# Reading a Helical Interface on an OST-HTH/LOTUS Domain

## The surface the binder covers

Let's begin with the target's surface. The patch our binder covers combines a greasy, glycine-lined floor with a rim of charged side chains, some acidic and some basic. It belongs to an OST-HTH/LOTUS domain protein from the Rhizobium/Agrobacterium group.

The target sequence is: MPQKSKIDKALISMLSKAVTATADEDGWVNLGAVGSHVAKQSPEFDSRNYGFARLSDLVEATGKFDIDRSGRTQKGVLIHLKTVPTTTKK

The binder is a minibinder, a small helical protein, and most of its contacts come from its second helix, with a few from the third.

The starting binder sequence is: NNYASPEDRAKAFKIIDKLIAIQRSAEKRYDALIAKAQKEGKSAEEVQDISEAGFAFRQDIMYPIRAVLDKYGLSKEDRKAVLKEFAQ

Folding the sequences together gives this model.
């Protein structure tokens, strides 16, 4: 049975680590490089277990990353960890 | 550890080595397709589509590898070694 969202802190941590480990000094990195890093660290990783056929869709759904699809560099689709304030609940 | 017989272990690794070789070949093919698309000035989305197809292939081939690991009851050490080799 497909589960629509299992996005949890462990997944976000894994993706964030992959971005910070592979990003350039400006914090941007090609999504393919992030995927390669994830695959090396978690060989059994499968984005479909989180309900997403594509890694890009999963990354987007976390809400924790900016995605640059403009092609402004020759690196293709780029991602960057969002800088967001601590979420405050009432 | 001695969870699988030497015979079963050897059978398992023969299958796993073939599956890893298939993944290595696919990896090289997708890398070449990406490089070609970039050289041809394809859009960031077109390059990403190729990358995603390669990632999906990798995710798919892990299933028969896992099935072999489970079928032959390989040790934790052997499973870890297989996953590390696959990940390279």
């Amino acid at each position: 049975m497909p589960q629509k969202s299992k996005i949890d802190k462990a997944l976000i941590s894994m993706l964030s680590k992959a971005v910070t480990a592979t990003a350039d000094e400006d914090g941007w990195v090609n999504l393919g490089a992030v995927g390669s890093h994830v695959a090396k660290q978690s060989p059994e990783f499968d984005s479909r277990n989180y309900g997403f056929a594509r890694l890009s869709d999963l990354v987007e759904a976390t809400g924790k990353f900016d995605i640059d699809r403009s092609g402004r560099t020759q690196k293709g689709v780029l991602i960057h960890l969002k800088t967001v304030p601590t979420t405050t609940k009432k | 550890n001695n969870y699988a017989s030497p015979e079963d272990r050897a059978k398992a690794f023969k299958i796993i080595d073939k599956l890893i070789a298939i993944q290595r070949s696919a990896e090289k093919r997708y890398d070449a397709l990406i490089a070609k698309a970039q050289k041809e000035g394809k859009s960031a989305e077109e390059v990403q589509d190729i990358s995603e197809a390669g990632f999906a292939f990798r995710q798919d081939i892990m299933y028969p590898i896992r099935a072999v690991l489970d079928k032959y009851g390989l040790s934790k050490e052997d499973r870890k070694a297989v996953l590390k080799e696959f990940a390279q």

Every structure and every verdict here is computed; none has been measured at the bench.

Now the map. On the target, Leu31, Gly32, Gly35, Phe45 and Leu55 form the greasy part. Arg48, Arg54 and Arg69 supply positive charge, and Glu44 and Asp46 supply negative charge. On the binder, Phe55 sits in the middle of helix 2, with Glu52 one turn before it.

## Helix 2, from Arg69 to Asp46

The first design has one mutation, aspartate in place of Glu45, early in helix 2. The glutamate rests against the target's Arg69 without a salt bridge. What does a shorter acid do? The change is predicted to help binding, and it becomes the parent sequence. Asp45 now forms a salt bridge with Arg69. The charge is the same, so the shorter side chain probably suits this spot better.

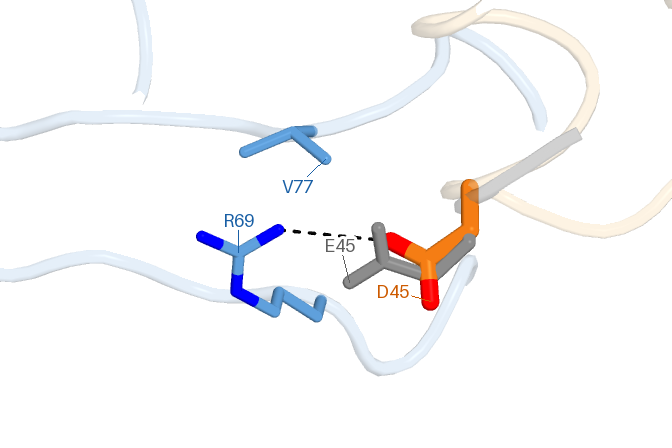
Aspartate in place of Glu45, with the old side chain in gray, the new one in orange and the target's Arg69 and Val77 in blue. Throughout, dashed lines are the polar contacts of just the one model drawn; the text counts only contacts that most of the models share.

The next design makes four mutations: tryptophan in place of Asp49, glutamate in place of Gln59, asparagine in place of Phe86 and tryptophan in place of Gln88. In the parent sequence, Asp49 pairs with the target's Arg54, and Gln59 lies on Asp46 and hydrogen-bonds to Ser47. Phe86 and Gln88, near the binder's end, only graze Pro43 and Lys40. Predicted affinity following these changes turns out much lower, so the parent stays. The modelled complex is too uncertain to read new contacts. One plausible factor is that tryptophan has no charge to offer Arg54.

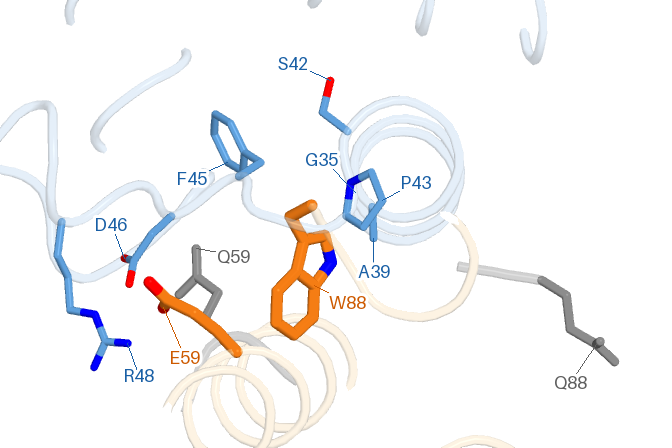
Glutamate in place of Gln59 and tryptophan in place of Gln88, laid onto the earlier design's pose, with the target's Gly35, Ala39, Ser42, Pro43, Phe45, Asp46 and Arg48.

Now two greasy positions: methionine in place of Phe55, and alanine in place of Leu83 on helix 3. Phe55 packs against the target's Gly35, Phe45 and Leu55; Leu83 covers Pro43 and Glu44. The pair is likely, relative to the parent sequence, to be strongly detrimental to binding. Met55 keeps only Leu55, and Ala83 keeps only Pro43. Nearby, Gln59 trades its Ser47 hydrogen bonds for one to Arg48, and Ala87 loses Pro43. The probable reason is lost nonpolar contact, though the two mutations can't be separated.

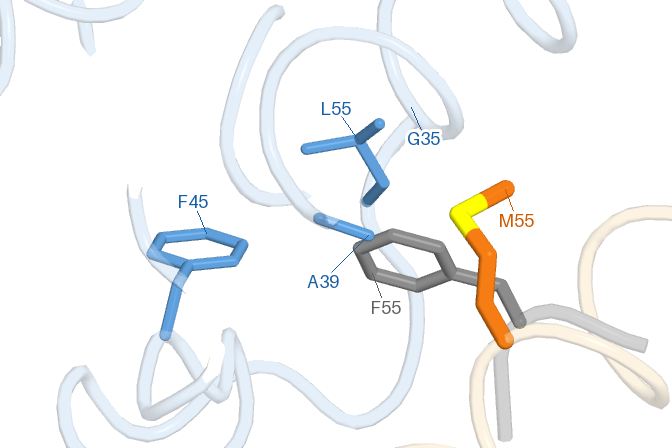
Methionine in place of Phe55, with the target's Gly35, Ala39, Phe45 and Leu55.

The following design puts arginine in place of Gln48, methionine in place of Glu52, glutamate in place of Phe55 and glutamate in place of Ala87. Gln48 packs on the target's Leu31 and Val77. Glu52 lies along Arg54 and Leu55, and hydrogen-bonds to Ser56 and to the backbone of both Leu55 and Ser56. Phe55 fills its greasy site, and Ala87 touches Lys40 and Pro43. Together these changes are predicted to hurt binding badly, and the parent is kept. No new contacts can be trusted. A charged glutamate among Gly35, Phe45 and Leu55 is a likely contributor.

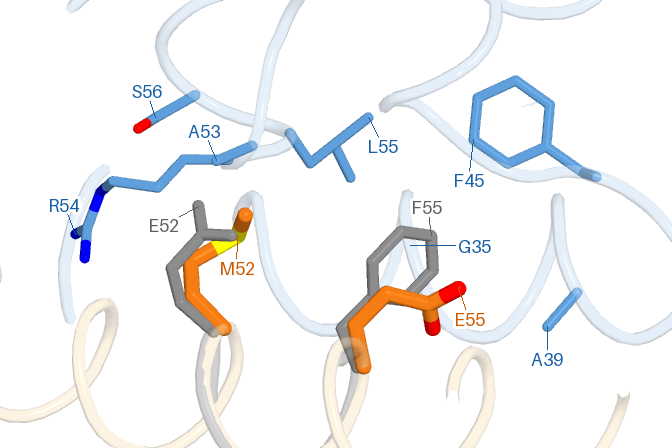
Methionine in place of Glu52 and glutamate in place of Phe55, laid onto the earlier design's pose, with the target's Gly35, Ala39, Phe45, Ala53, Arg54, Leu55 and Ser56.

Four more mutations come next: leucine in place of Val47, glycine in place of Arg58, methionine in place of Tyr63 and glutamate in place of Leu83. Val47 packs on the target's Gly76, Arg58 on Ala39, and Leu83 on Pro43 and Glu44, while Tyr63 hydrogen-bonds to Asp46. Predicted affinity following this set turns out far lower than the parent's. The binding pose is again unreliable. Glutamate at position 83 would bring a second negative charge toward Glu44, which may be part of the trouble.

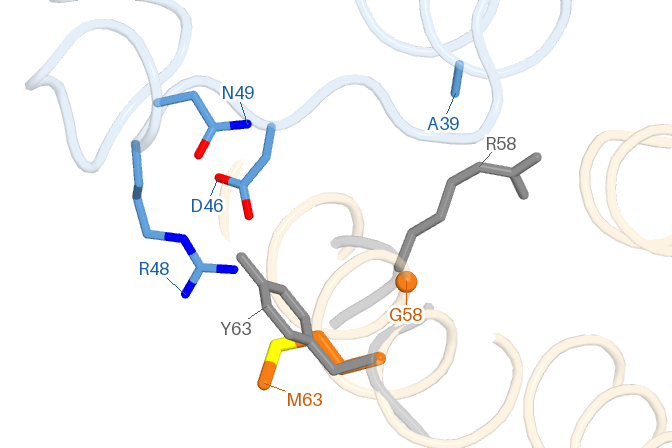
Methionine in place of Tyr63 and glycine in place of Arg58, laid onto the earlier design's pose, with the target's Ala39, Asp46, Arg48 and Asn49.

Next, histidine in place of Gln59 and arginine in place of Tyr63. Gln59 touches the target's Asp46 and hydrogen-bonds to Ser47; Tyr63 hydrogen-bonds to Asp46. Does a positive charge help here? This pair is likely, relative to the parent sequence, to be severely detrimental to binding. His59 holds Asp46 but loses Ser47, and Arg63 ends up near Arg48, a like charge. Phe55 gives up Phe45 for Gly32, while Met62 and Leu83 both lose Glu44. That wider loosening may explain the drop, but neither mutation can be singled out.

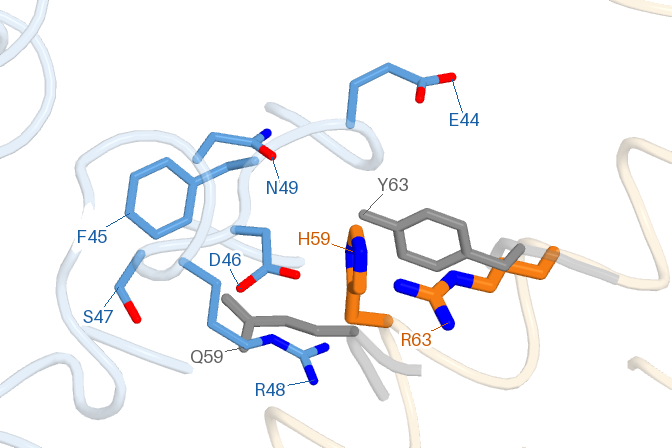
Histidine in place of Gln59 and arginine in place of Tyr63, with the target's Glu44, Phe45, Asp46, Ser47, Arg48 and Asn49.

## Around Arg54, Leu55 and Ser56

We move to the middle of helix 2, with glycine in place of Asp49, methionine in place of Glu52, tyrosine in place of Phe55 and glutamine in place of Met62. The parent residues are Asp49, paired with the target's Arg54; Glu52, with its hydrogen bonds at Leu55 and Ser56; Phe55, in the greasy site; and Met62, against Pro43 and Glu44. The combined change is predicted to hurt binding greatly. The new arrangement can't be read with confidence. Losing two acids near Arg54 is a reasonable suspect.

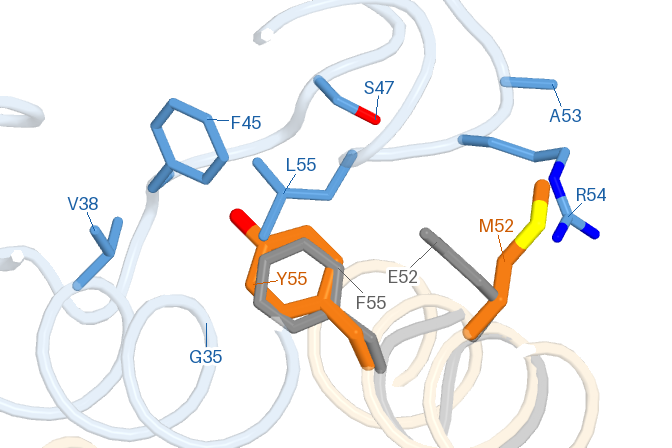
Methionine in place of Glu52 and tyrosine in place of Phe55, laid onto the earlier design's pose, with the target's Gly35, Val38, Phe45, Ser47, Ala53, Arg54 and Leu55.

Here is a cleaner test: arginine in place of Glu52, alone. The glutamate packs on the target's Arg54 and Leu55 and hydrogen-bonds at Leu55 and Ser56. Predicted affinity following this single mutation turns out drastically lower. The model no longer settles on a dependable pose. Since nothing else changes, the loss belongs to position 52, and placing a positive charge beside Arg54 is the likely cause.

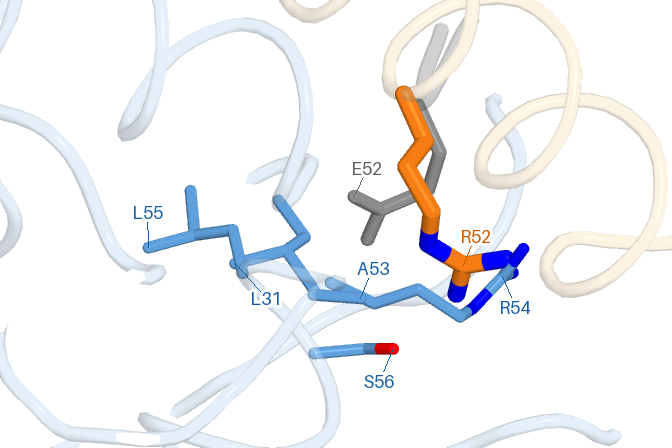
Arginine in place of Glu52, laid onto the earlier design's pose, with the target's Leu31, Ala53, Arg54, Leu55 and Ser56.

Then tryptophan in place of Glu52, together with serine in place of Gln59. The first replaces the same glutamate contacts; the second removes the side chain that touches the target's Asp46 and hydrogen-bonds to Ser47. The pair is likely, relative to the parent sequence, to be highly detrimental to binding. Its contacts are too uncertain to describe. Tryptophan is bulky and uncharged, so it probably can't stand in for glutamate here.

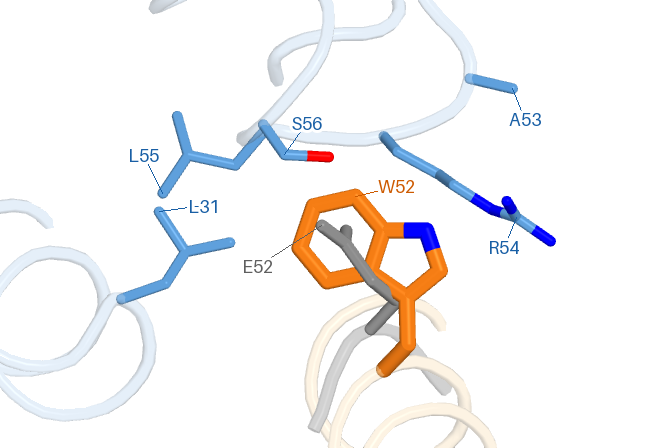
Tryptophan in place of Glu52, with the target's Leu31, Ala53, Arg54, Leu55 and Ser56.

The next design carries leucine in place of Ala44, serine in place of Glu52, tyrosine in place of Phe55 and lysine in place of Arg58. Ala44 nestles against the target's Arg69, Gly76 and Val77; Glu52 and Phe55 make their familiar contacts; Arg58 packs on Ala39. As a group, these changes are predicted to hurt binding by a wide margin. No trustworthy new contacts emerge. Serine is short and uncharged, so it likely gives up much of what Glu52 provides, though the other three mutations may share the blame.

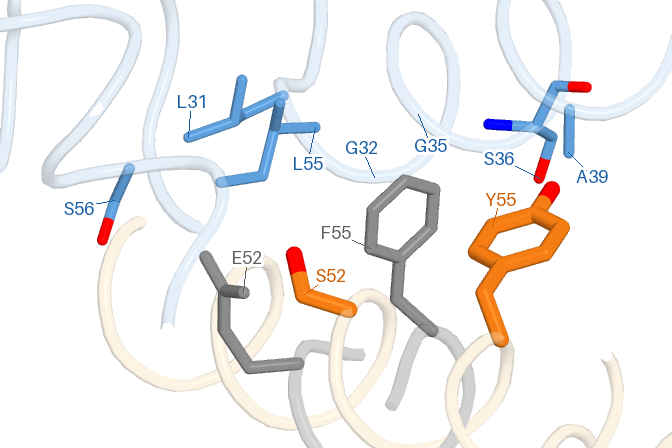
Tyrosine in place of Phe55 and serine in place of Glu52, laid onto the earlier design's pose, with the target's Leu31, Gly32, Gly35, Ser36, Ala39, Leu55 and Ser56.

Now the gentlest swap at this position: aspartate in place of Glu52, by itself. A shorter acid suits position 45, so does it suit this one, where glutamate reaches the target's Arg54, Leu55 and Ser56? Predicted affinity following the mutation turns out lower, a plain loss rather than a collapse. Asp52 still packs on Arg54 and hydrogen-bonds to Ser56, but it loses Leu55 and the backbone hydrogen bonds. The charge is kept, so reach is probably what's missing.

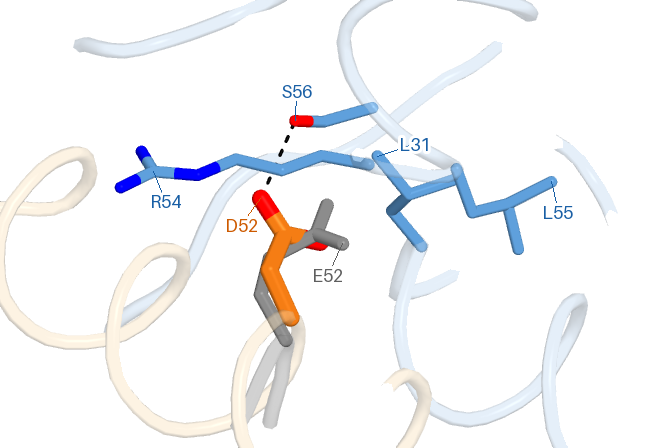
Aspartate in place of Glu52, with the target's Leu31, Arg54, Leu55 and Ser56.

## The glycine floor and the Glu44 corner

This design combines phenylalanine in place of Ser51, arginine in place of Tyr63, leucine in place of Arg66 and lysine in place of Leu83. Ser51 only brushes the target's Gly32. Tyr63 hydrogen-bonds to Asp46, Arg66 forms a salt bridge with Glu44, and Leu83 packs on Pro43 and Glu44. The combination is likely, relative to the parent sequence, to be beneficial for binding the target, and it becomes the new parent. Phe51 lies on Gly32 and Gly35. Arg63 pairs with Asp46, despite sitting near Arg48. Leu66 scarcely meets Glu44, but Lys83 now forms a salt bridge with it while still covering Pro43. The added aromatic surface and new charge pairs plausibly outweigh the lost one, but the credit can't be divided.

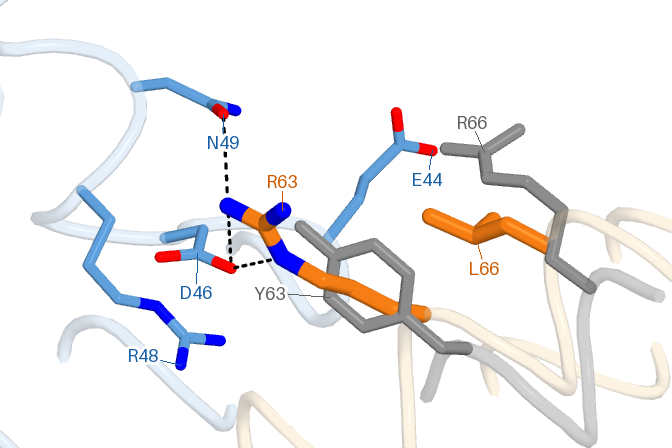
Arginine in place of Tyr63 and leucine in place of Arg66, with the target's Glu44, Asp46, Arg48 and Asn49.

From this new parent, we try asparagine in place of Asp49, leucine in place of Phe51, proline in place of Glu52 and valine in place of Ala56. Asp49 pairs with the target's Arg54, Phe51 covers Gly32 and Gly35, Glu52 holds Leu55 and Ser56, and Ala56 just reaches Arg48. The set is predicted to hurt binding severely. The interface can't be placed reliably. Proline tends to disrupt a helix and can't replace glutamate's charge, so it is a likely contributor.

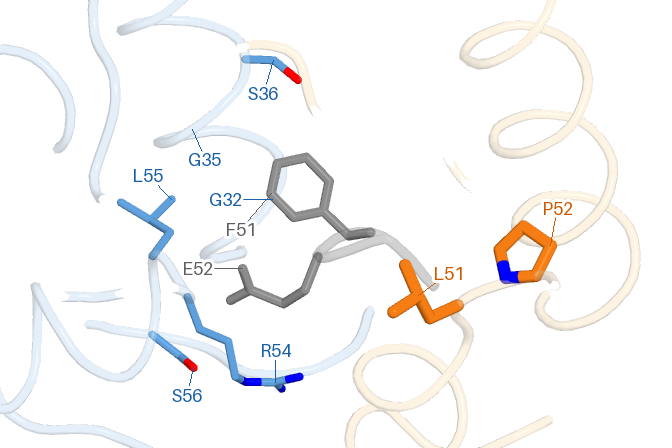
Leucine in place of Phe51 and proline in place of Glu52, laid onto the earlier design's pose, with the target's Gly32, Gly35, Ser36, Arg54, Leu55 and Ser56.

Next, glutamine in place of Ala56 and glutamate in place of Arg58. Ala56 makes slight contact with the target's Arg48; Arg58 packs on Ala39 and hydrogen-bonds to the backbone of Pro43. Predicted affinity following the two mutations turns out much lower, and the parent holds. Gln56 does gain packing on Arg48, but Glu58 merely skims Ala39 and Lys40. Phe51 loses Gly35, and Gln59 loses both Asp46 and Ser47. The extra contact at position 56 evidently doesn't make up for these losses, though the pair leaves the main culprit open.

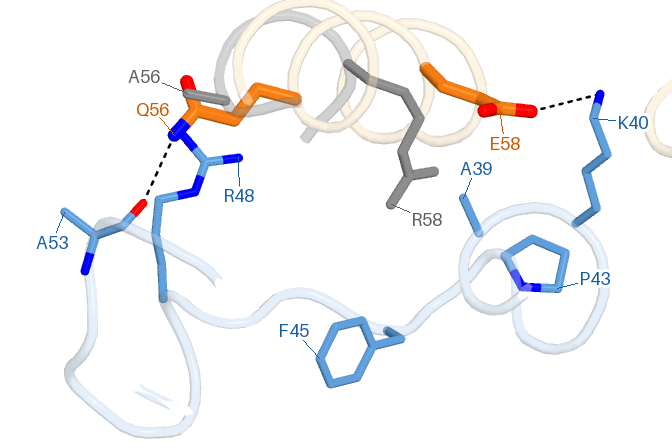
Glutamate in place of Arg58 and glutamine in place of Ala56, with the target's Ala39, Lys40, Pro43, Phe45, Arg48 and Ala53.

## From Asp46 back to Arg69

Serine in place of Gln59 returns, this time with lysine in place of Pro64. Gln59 packs on the target's Asp46 and hydrogen-bonds to the backbone of Ser47; Pro64 has no lasting contact with the target. The pair is likely, relative to the parent sequence, to be beneficial for binding, and it is carried forward. Ser59 keeps Asp46 but gives up Ser47, and Lys64 touches nothing on the target. The visible gain is elsewhere: Gln38, on helix 1, now packs on Lys75 and hydrogen-bonds to its backbone. The local contacts don't explain the improvement, and the two mutations remain unseparated.

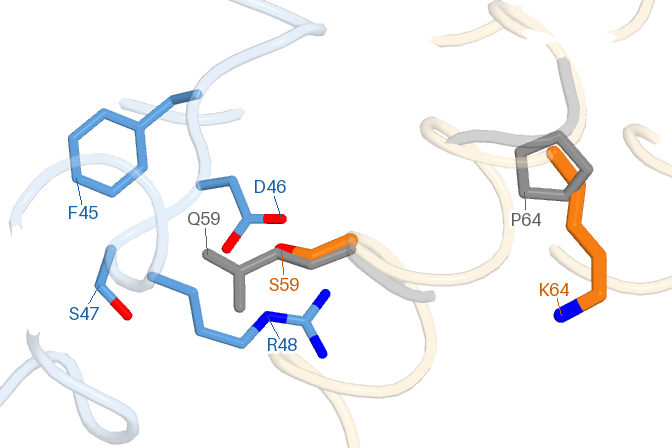
Serine in place of Gln59 and lysine in place of Pro64, with the target's Phe45, Asp46, Ser47 and Arg48.

Another set of four follows: threonine in place of Phe55, tyrosine in place of Arg58, glycine in place of Leu66 and asparagine in place of Lys83. Phe55 fills the site lined by the target's Gly35, Phe45 and Leu55. Arg58 packs on Ala39 and hydrogen-bonds to the backbone of Pro43 and Phe45. Leu66 packs on Glu44, and Lys83 pairs with it. These changes are predicted to hurt binding drastically. The resulting contacts are unclear. Threonine is much smaller than phenylalanine, and asparagine has no charge for Glu44; either could contribute.

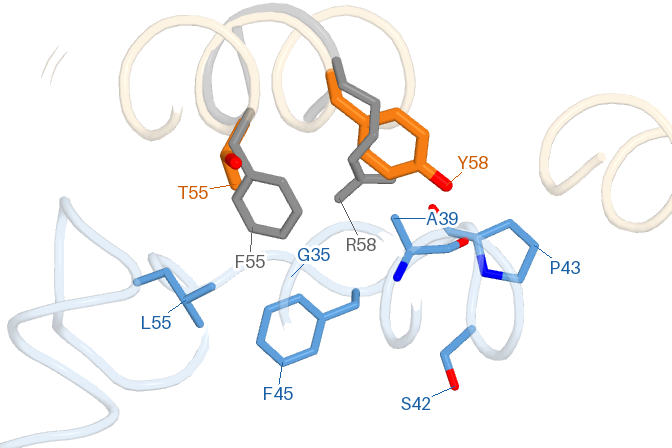
Threonine in place of Phe55 and tyrosine in place of Arg58, laid onto the earlier design's pose, with the target's Gly35, Ala39, Ser42, Pro43, Phe45 and Leu55.

The last design places leucine at Asp45, serine at Phe51, threonine at Arg63 and leucine at Phe86. Asp45 pairs with the target's Arg69, Phe51 covers Gly32 and Gly35, Arg63 engages Asp46 and Asn49, and Phe86 only grazes Pro43. Predicted affinity following these mutations turns out far lower. Leu45 makes no steady contact, Ser51 and Thr63 barely reach their old partners, and Leu86 still grazes Pro43. Gln38 loses Lys75 and Ala87 loses Pro43, while Gln48 gains Ser56 and Glu52 gains Leu31. The loss of two salt bridges and an aromatic contact probably outweighs those gains.

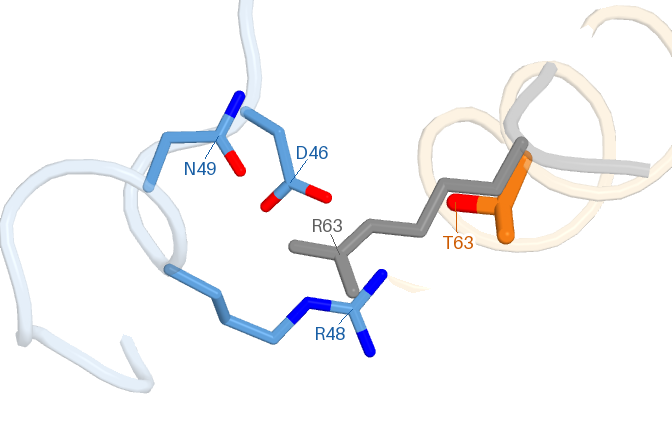
Threonine in place of Arg63, with the target's Asp46, Arg48 and Asn49.

So the best design overall is the one carrying Ser59 and Lys64 on top of the earlier accepted mutations. It is predicted to bind far better than the starting binder.

The final binder sequence is: NNYASPEDRAKAFKIIDKLIAIQRSAEKRYDALIAKAQKEGKSADEVQDIFEAGFAFRSDIMRKILAVLDKYGLSKEDRKAVKKEFAQ

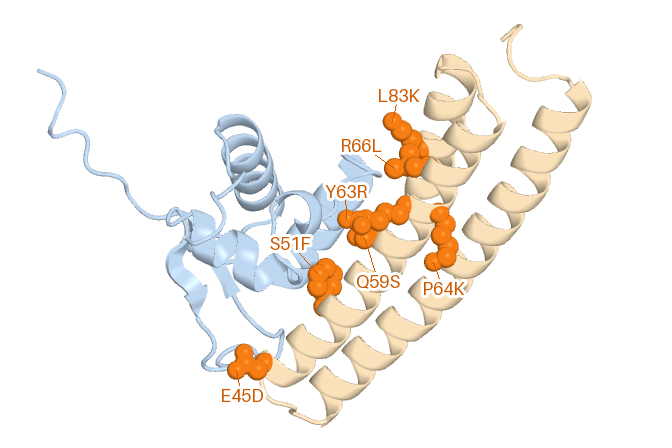
The whole final complex, with the target in pale blue, the binder in pale orange and the side chains that differ from the start as orange spheres.

## What this target wants from a binder

The clearest lesson is at position 52. The predictions favor glutamate, with both its negative charge and its length: aspartate alone costs affinity, arginine alone costs far more, and every design with another residue there also fares badly.

One turn on, they favor phenylalanine at position 55, against the target's Gly35, Phe45 and Leu55. Methionine, glutamate, tyrosine and threonine all appear in losing designs, though always in company. Phenylalanine at 51 looks useful over Gly32 and Gly35, with the same caution.

Around the rim, the predictions favor matching charges. Aspartate at 45 suits Arg69, and that mutation is tested alone. Aspartate at 49 facing Arg54, arginine at 63 facing Asp46 and lysine at 83 facing Glu44 all belong to the best design, but their separate effects are unknown. Arginine at 63 also appears in a losing design, so its value may depend on its neighbors. Arginine at 58 is worth keeping, since every design that replaces it loses, again alongside other changes.

Position 59 is more forgiving: serine is accepted there alongside Lys64. What the predictions advise against is disturbing Glu52, putting charge into the greasy center, or trading a paired rim residue for one that can't pair.